The target is a DUF2110 family protein from a Nitrososphaeria archaeon.

Target sequence: MLVIWVPGEKHDKVLSRILSDDLASRASVISRDAKLLTGREGYYIRVMGTEEQETRAKELVGEDGRVVTGAELEEVVKALKEEDERSLSGMGLLFGGG

Starting minibinder sequence: QSKIEKLYEKKFKRWSKKIKKKIKKKPSDRKILKRLLKALRKAFKNGDYEMFELTINKFQELQ

Modelled complex:
Amino acid sequence: MLVIWVPGEKHDKVLSRILSDDLASRASVISRDAKLLTGREGYYIRVMGTEEQETRAKELVGEDGRVVTGAELEEVVKALKEEDERSLSGMGLLFGGG
Amino acid sequence: QSKIEKLYEKKFKRWSKKIKKKIKKKPSDRKILKRLLKALRKAFKNGDYEMFELTINKFQELQ
Repeated sequence: MLVIWVPGEKHDKVLSRILSDDLASRASVISRDAKLLTGREGYYIRVMGTEEQETRAKELVGEDGRVVTGAELEEVVKALKEEDERSLSGMGLLFGGG
Repeated sequence: QSKIEKLYEKKFKRWSKKIKKKIKKKPSDRKILKRLLKALRKAFKNGDYEMFELTINKFQELQ
């Protein structure tokens, strides 16, 4: 799993670049407003796929964002997981309790 | 139609085909796979790209 932070003004550019790439676009690519997720500015982009797909996505971000690591990563992953579970539950996609 | 919308249209075609193919290959998962396909179609129709990507992630967990 790869988590990237981008400033708000770079978000559409980076997301488009990832979604346009034949390899990286095959991953699950979720974009979340950082203010709604953790209270920070900007956006988090989560890429979940093969190592090759995630590595390619990291390359495509370039200087327009940063890879999230350490304590920030742990906080973001936890918050994303909680939001994912709520969204999936609301759509009836949490099979067998989760 | 925006560039992001066109990119998701392409992704929708790719992933709906993958889910349909899996339904044929693994009939025991047919019920859950059909629910995922329906959710993917609804998310795409509504432009709910967050739910679209969650649905893809959920399908990937079944593989």

Nothing here is measured; every structure and outcome is a prediction.

Once lysine 42 to glutamine and asparagine 57 to aspartate are in the binder, predicted affinity falls below that of the starting design, the first baseline. Asp57 trades packing on target Met48 for a salt bridge to Arg46 and a hydrogen bond to Ser28. Binder Glu53 and Ile56 each lose a contact with that serine, which may outweigh the gain.

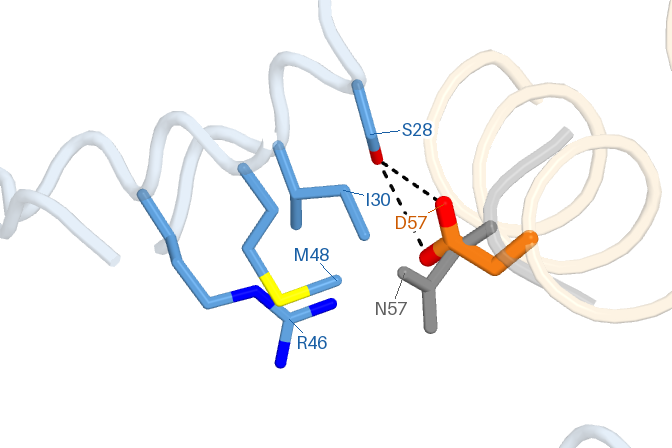
Asparagine 57 to aspartate near target Ser28, Arg46 and Met48, with the old side chain gray, the new one orange and the target blue. Here and below, any dashes link polar atoms that lie close in one sampled model; a bond that most other predictions lack is treated as absent in the text.

Engineered into the baseline, glutamate 50 to tryptophan and asparagine 57 to glutamate loosen predicted binding. Trp50 covers more surface but gives up the salt bridge to target Arg32. Glu57 pairs with target Arg46, yet lies close to Asp84, which probably repels it.

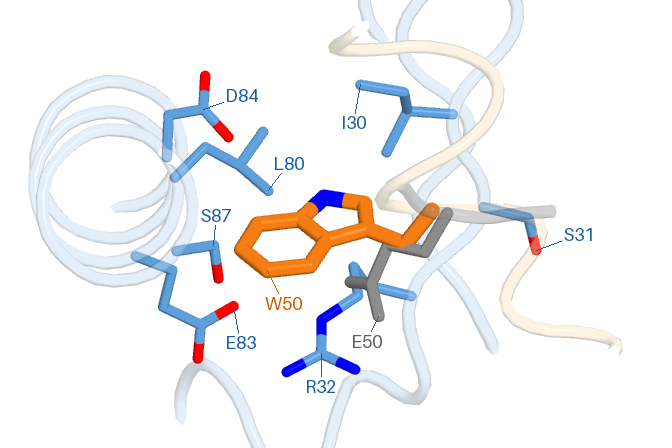
Glutamate 50 to tryptophan near target Ile30, Arg32, Glu83 and Asp84.

For methionine 51 to phenylalanine, asparagine 57 to arginine and glutamine 60 to leucine, computed binding is far lower. Phe51 keeps the same partners, target Ser87 and Met91. Arg57 pairs with target Asp84 but approaches the positive Arg46, suggesting that a long side chain of either charge meets some repulsion here.

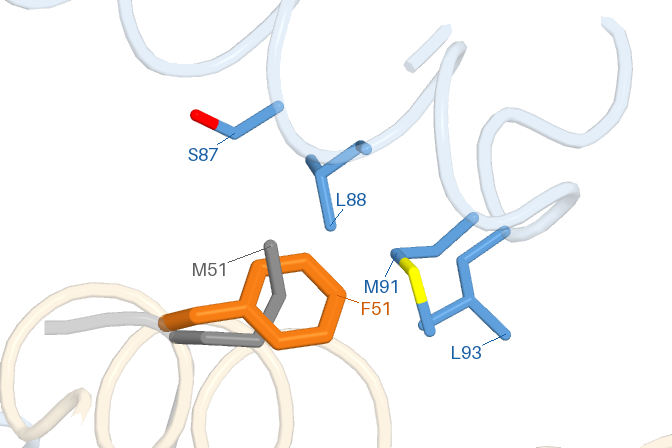
Methionine 51 to phenylalanine near target Ser87 and Met91.

The next candidate carries tyrosine 8 to lysine, glutamate 50 to arginine and leucine 54 to phenylalanine; predicted affinity drops sharply. No reliable pose emerges, so the new contacts are unknown. The swaps replace side chains that rested on target Leu19, paired with Arg32, and lay among Ile30, Asp84 and Leu88, respectively.

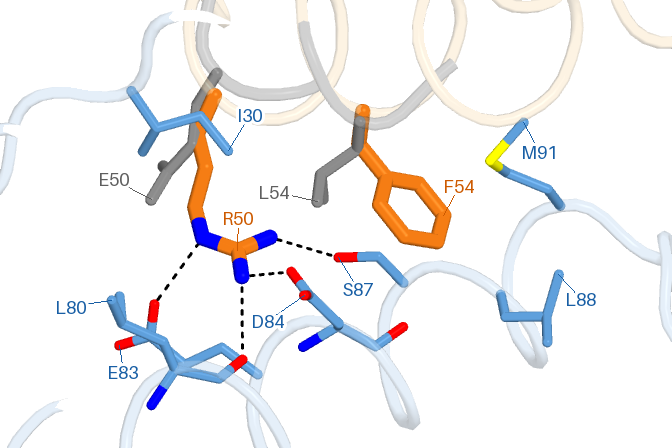
Glutamate 50 to arginine and leucine 54 to phenylalanine near target Ile30, Asp84 and Leu88.

The candidate with leucine 7 to proline, glutamate 50 to leucine and glutamate 53 to isoleucine is expected to bind far more weakly than the baseline. It too cannot be placed with confidence. Proline may disrupt the binder's first helix where it meets target Ser16, Leu19 and Ser20, while the other swaps remove polar groups facing Arg32 and Val29.

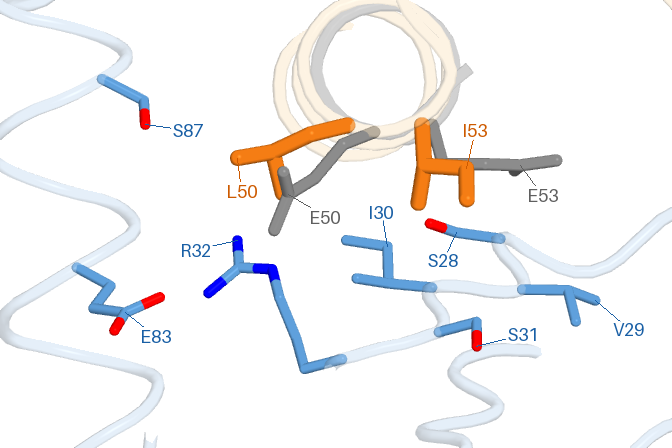
Glutamate 53 to isoleucine and glutamate 50 to leucine, laid onto the earlier pose, near target Ser28, Val29 and Arg32.

Once leucine 7 to valine and glutamate 53 to aspartate are in place, modelled affinity is lower. Asp53 retains the contacts with the target strand from Ser28 to Ile30. The shorter Val7 only grazes target Leu19, and binder Ile4 and Tyr8 also lose packing, pointing to a looser first helix.

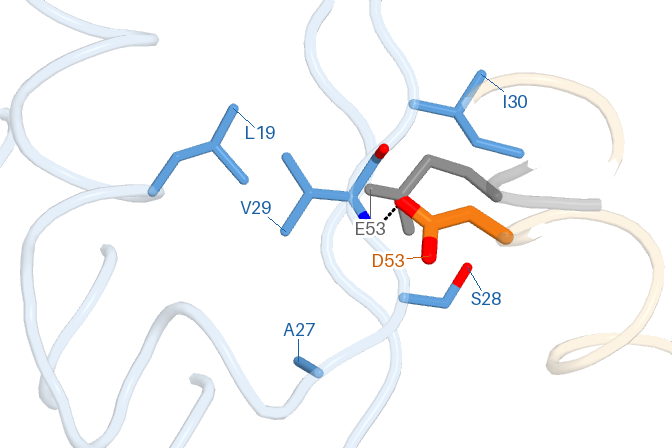
Glutamate 53 to aspartate near target Ser28, Val29 and Ile30.

Built into the baseline, glutamate 50 to glutamine and leucine 54 to tyrosine weaken predicted binding. Gln50 exchanges the salt bridge with target Arg32 for a hydrogen bond to Glu83. Tyr54 loses touch with target Leu88, so its ring may fit less well than a branched aliphatic chain.

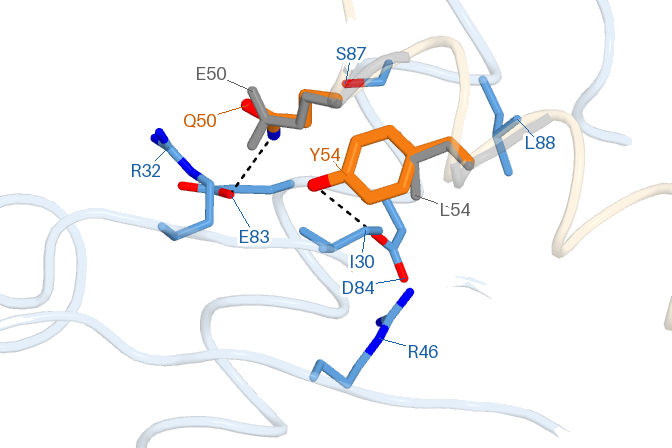
Leucine 54 to tyrosine and glutamate 50 to glutamine near target Ile30, Arg32, Glu83 and Leu88.

For glutamate 50 to tyrosine and glutamine 60 to asparagine, predicted binding is higher, and this candidate becomes the baseline. In place of the salt bridge, Tyr50 on the third helix lays its ring against target Ile30, Arg32 and Glu83. It also hydrogen-bonds to the backbone of Glu83 and Asp84 and to the Asp84 side chain. Binder Asn60 makes only slight contact, so tyrosine is the likelier contributor, although neither swap is tested alone.

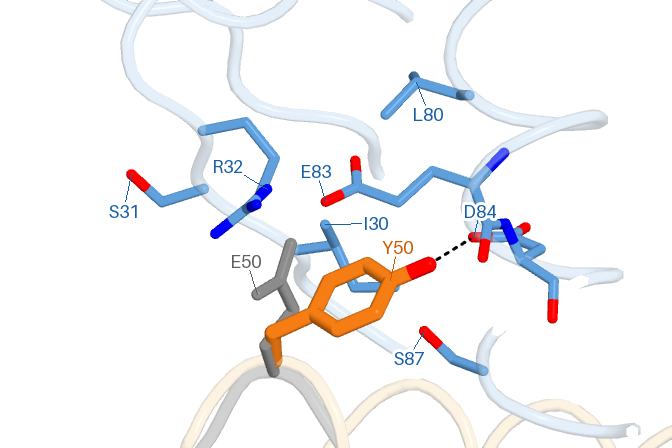
Glutamate 50 to tyrosine near target Ile30, Arg32, Glu83 and Asp84.

Lysine 42 to glutamate and leucine 62 to glutamine come next; computed affinity roughly matches the baseline, and neither is kept. Both positions look peripheral: the first loses a faint touch on target Met91, and the second gains one on Phe95.

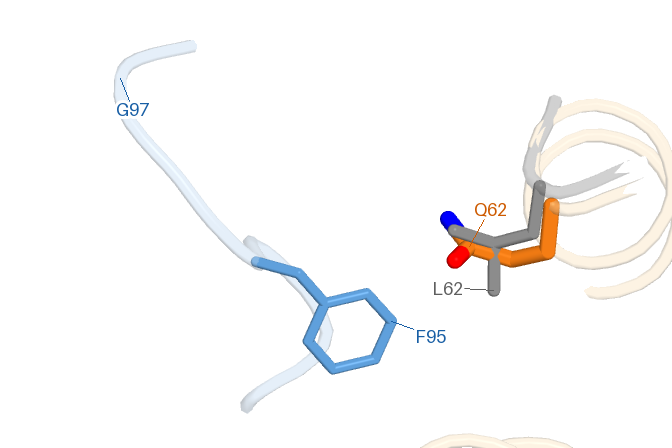
Leucine 62 to glutamine near target Phe95 and Gly97.

With alanine 39 to glutamate and leucine 54 to glutamine, the binder is expected to hold more weakly. Gln54 hydrogen-bonds to target Asp84 but lets go of Leu88. On the second helix, Glu39 meets target Met91 while binder Ile32 loses target Phe95. Polar side chains seem poorly suited to these greasy surfaces.

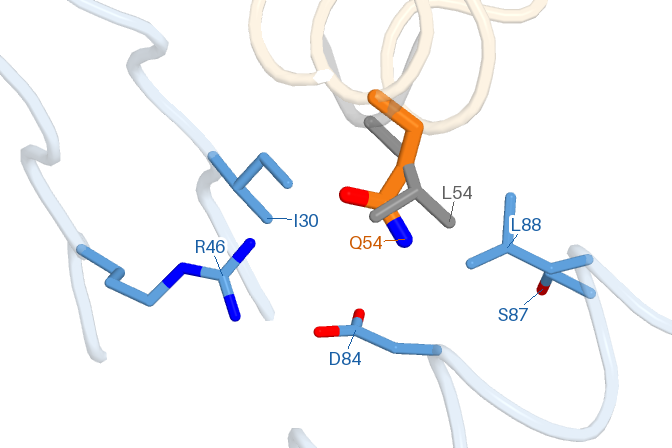
Leucine 54 to glutamine near target Ile30, Asp84 and Leu88.

Once glutamate 5 to aspartate, tryptophan 15 to phenylalanine and lysine 18 to glutamate are in the first helix, predicted affinity rises, and all three join the baseline. Phe15 rests on target Arg26 as tryptophan did, and binder Asn60 gains a hydrogen bond to that arginine's backbone. Asp5 and Glu18 make no lasting contact. Reversing the charge at 18 may suit the nearby arginine, but the credit cannot be divided.

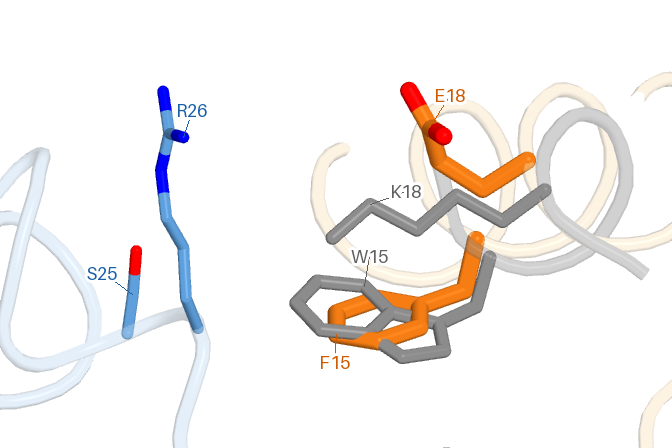
Tryptophan 15 to phenylalanine and lysine 18 to glutamate near target Ser25 and Arg26.

Introduced into this baseline, lysine 22 to alanine and arginine 35 to lysine leave predicted binding about the same and are not retained. Position 22 has no stable partner, and either basic residue at 35 only brushes the target loop at Gly92 and Leu93.

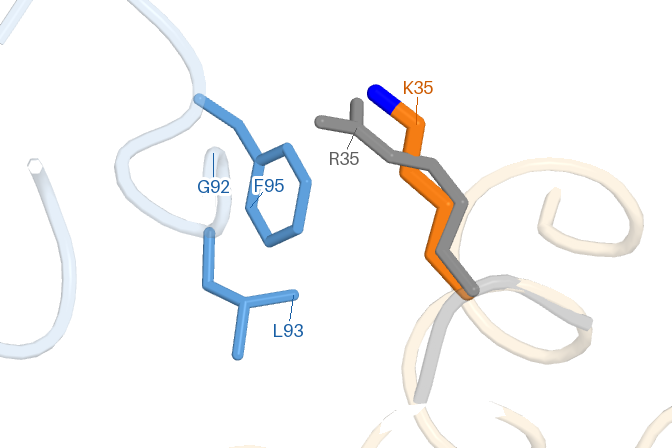
Arginine 35 to lysine near target Gly92, Leu93 and Phe95.

For lysine 3 to glutamate, methionine 51 to isoleucine and asparagine 57 to alanine, modelled binding is steady, and the baseline stands. Ile51 keeps target Met91 but not Ser87, Ala57 scarcely reaches target Ser28, and Glu3 gives up only a marginal contact. The lost packing appears dispensable.

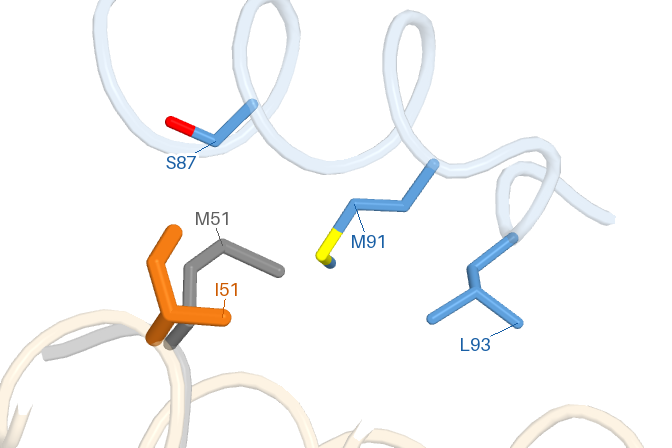
Methionine 51 to isoleucine near target Ser87 and Met91.

Another candidate pairs arginine 35 to lysine with methionine 51 to isoleucine; predicted affinity stays about level, and the baseline is unchanged. Lys35 now lies against target Leu93 and Ile51 again holds target Met91, consistent with both positions tolerating conservative swaps.

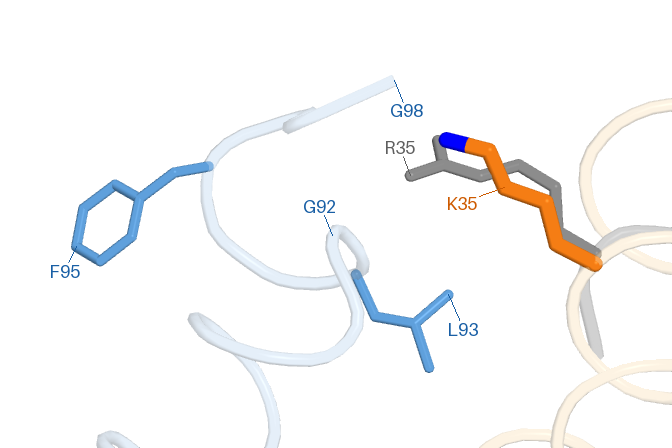
Arginine 35 to lysine near target Gly92, Leu93, Phe95 and Gly98.

The candidate with lysine 3 to alanine, lysine 11 to glutamate and tyrosine 50 to histidine is expected to bind more weakly. Lys11 hydrogen-bonded to the backbone of target Ser25 and Ala27; glutamate cannot donate to carbonyls and bonds to the Ser25 side chain instead. His50 keeps target Ile30 and Arg32 but loses all of tyrosine's hydrogen bonds. Either loss could matter.

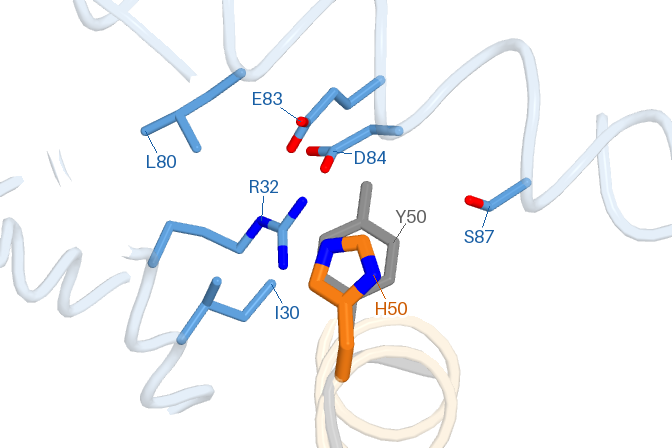
Tyrosine 50 to histidine near target Ile30, Arg32, Glu83 and Asp84.

Once glutamate 53 to arginine and asparagine 57 to aspartate are in the sequence, computed affinity is far lower, with no dependable pose. Glu53 had hydrogen-bonded to the backbone of target Val29, a role that arginine, bulkier and oppositely charged, probably cannot fill. Asp57 may share the blame.

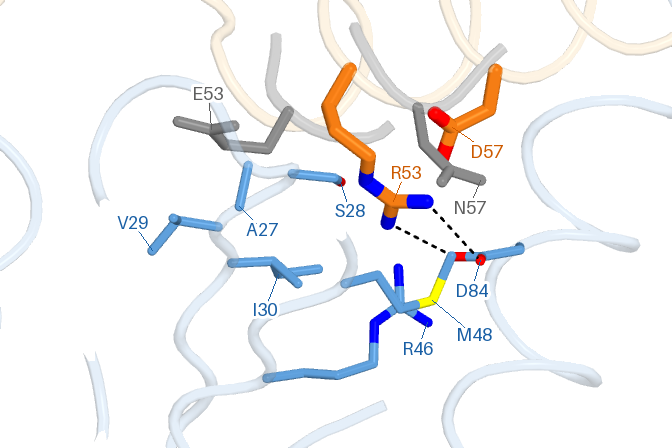
Glutamate 53 to arginine and asparagine 57 to aspartate near target Ser28, Val29 and Arg46.

Engineered into the baseline, phenylalanine 15 to tryptophan, tyrosine 50 to tryptophan and methionine 51 to glutamine greatly loosen predicted binding. Trp15 still meets target Arg26. Trp50 covers target Ile30, Arg32 and Glu83 without tyrosine's hydrogen bonds, and both it and Gln51 lose target Ser87. Aromatic bulk alone seems insufficient at 50.

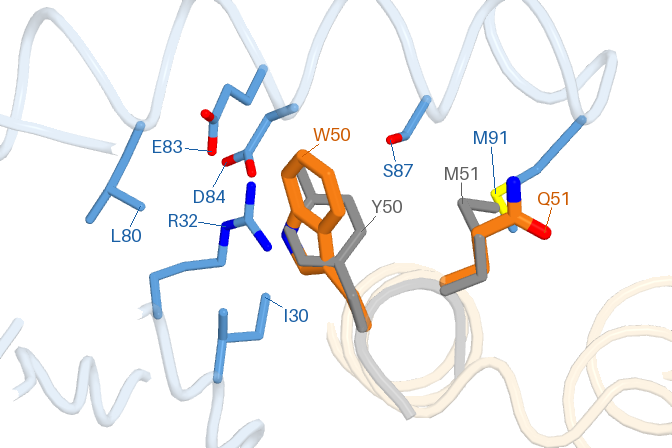
Tyrosine 50 to tryptophan and methionine 51 to glutamine near target Arg32, Asp84, Ser87 and Met91.

For threonine 55 to isoleucine and asparagine 57 to alanine, predicted binding holds steady, and neither is adopted. Position 55 loses only a glancing contact with target Leu93. Alanine at 57 again surrenders most of its contact with target Ser28 at no evident cost.

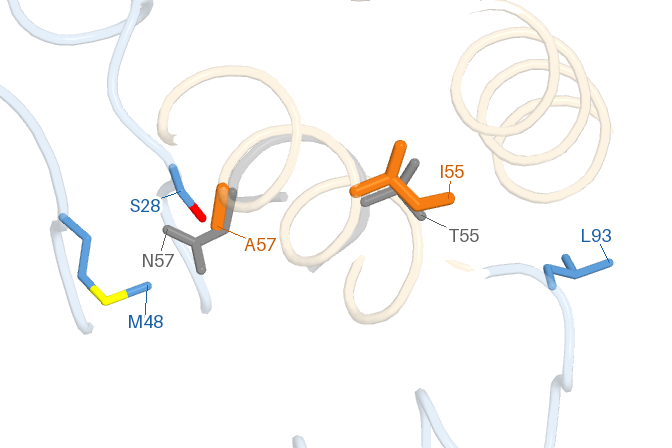
Asparagine 57 to alanine and threonine 55 to isoleucine near target Ser28, Met48 and Leu93.

Phenylalanine 15 to tryptophan and leucine 54 to valine go onto the binder; modelled affinity decreases. Trp15 keeps target Arg26, but the shorter Val54 no longer reaches target Ile30. Neighbouring binder Tyr50 also loses its bond to the backbone of target Glu83, so leucine may help seat the helix.

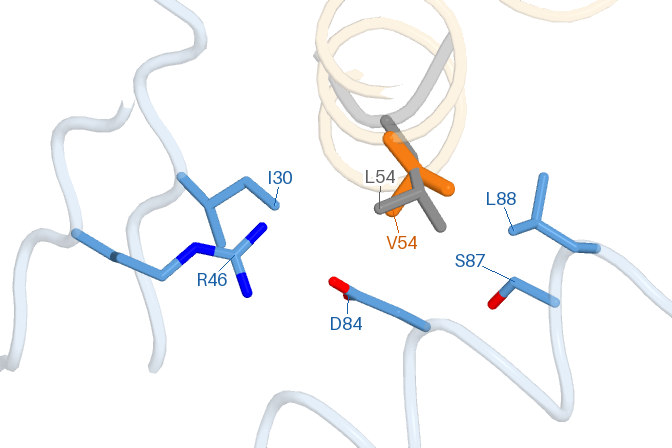
Leucine 54 to valine near target Ile30, Asp84 and Leu88.

The best design overall carries Asp5, Phe15, Glu18, Tyr50 and Asn60. Its interface is modelled with confidence, and it is predicted to bind far better than the start.

Final sequence: QSKIDKLYEKKFKRFSKEIKKKIKKKPSDRKILKRLLKALRKAFKNGDYYMFELTINKFNELQ

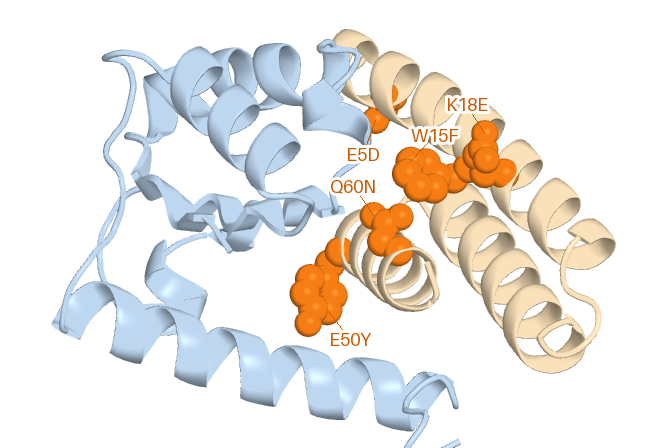
The final complex, with the target pale blue, the binder pale orange and side chains that differ from the start as orange spheres.

The predictions favor a third helix that combines close packing with hydrogen bonds to the target backbone. That means tyrosine at 50 against target Ile30, Arg32, Glu83 and Asp84, an acidic residue at 53 beside target Val29, and leucine at 54 spanning target Ile30 and Leu88. Methionine or isoleucine suits 51, against target Met91, and a small neutral residue suits 57.

On the first helix, they favor Leu7 against target Leu19, Lys11 donating to the backbone of target Ser25 and Ala27, and Phe15 on target Arg26, accompanied by Asp5 and Glu18. The second helix offers nonpolar side chains to target Leu93 and Phe95. Although the swaps are only ever tested in groups, the predictions argue against a charge at 57, tryptophan or histidine at 50, arginine or isoleucine at 53, proline or valine at 7, and a shorter, polar or aromatic replacement for Leu54.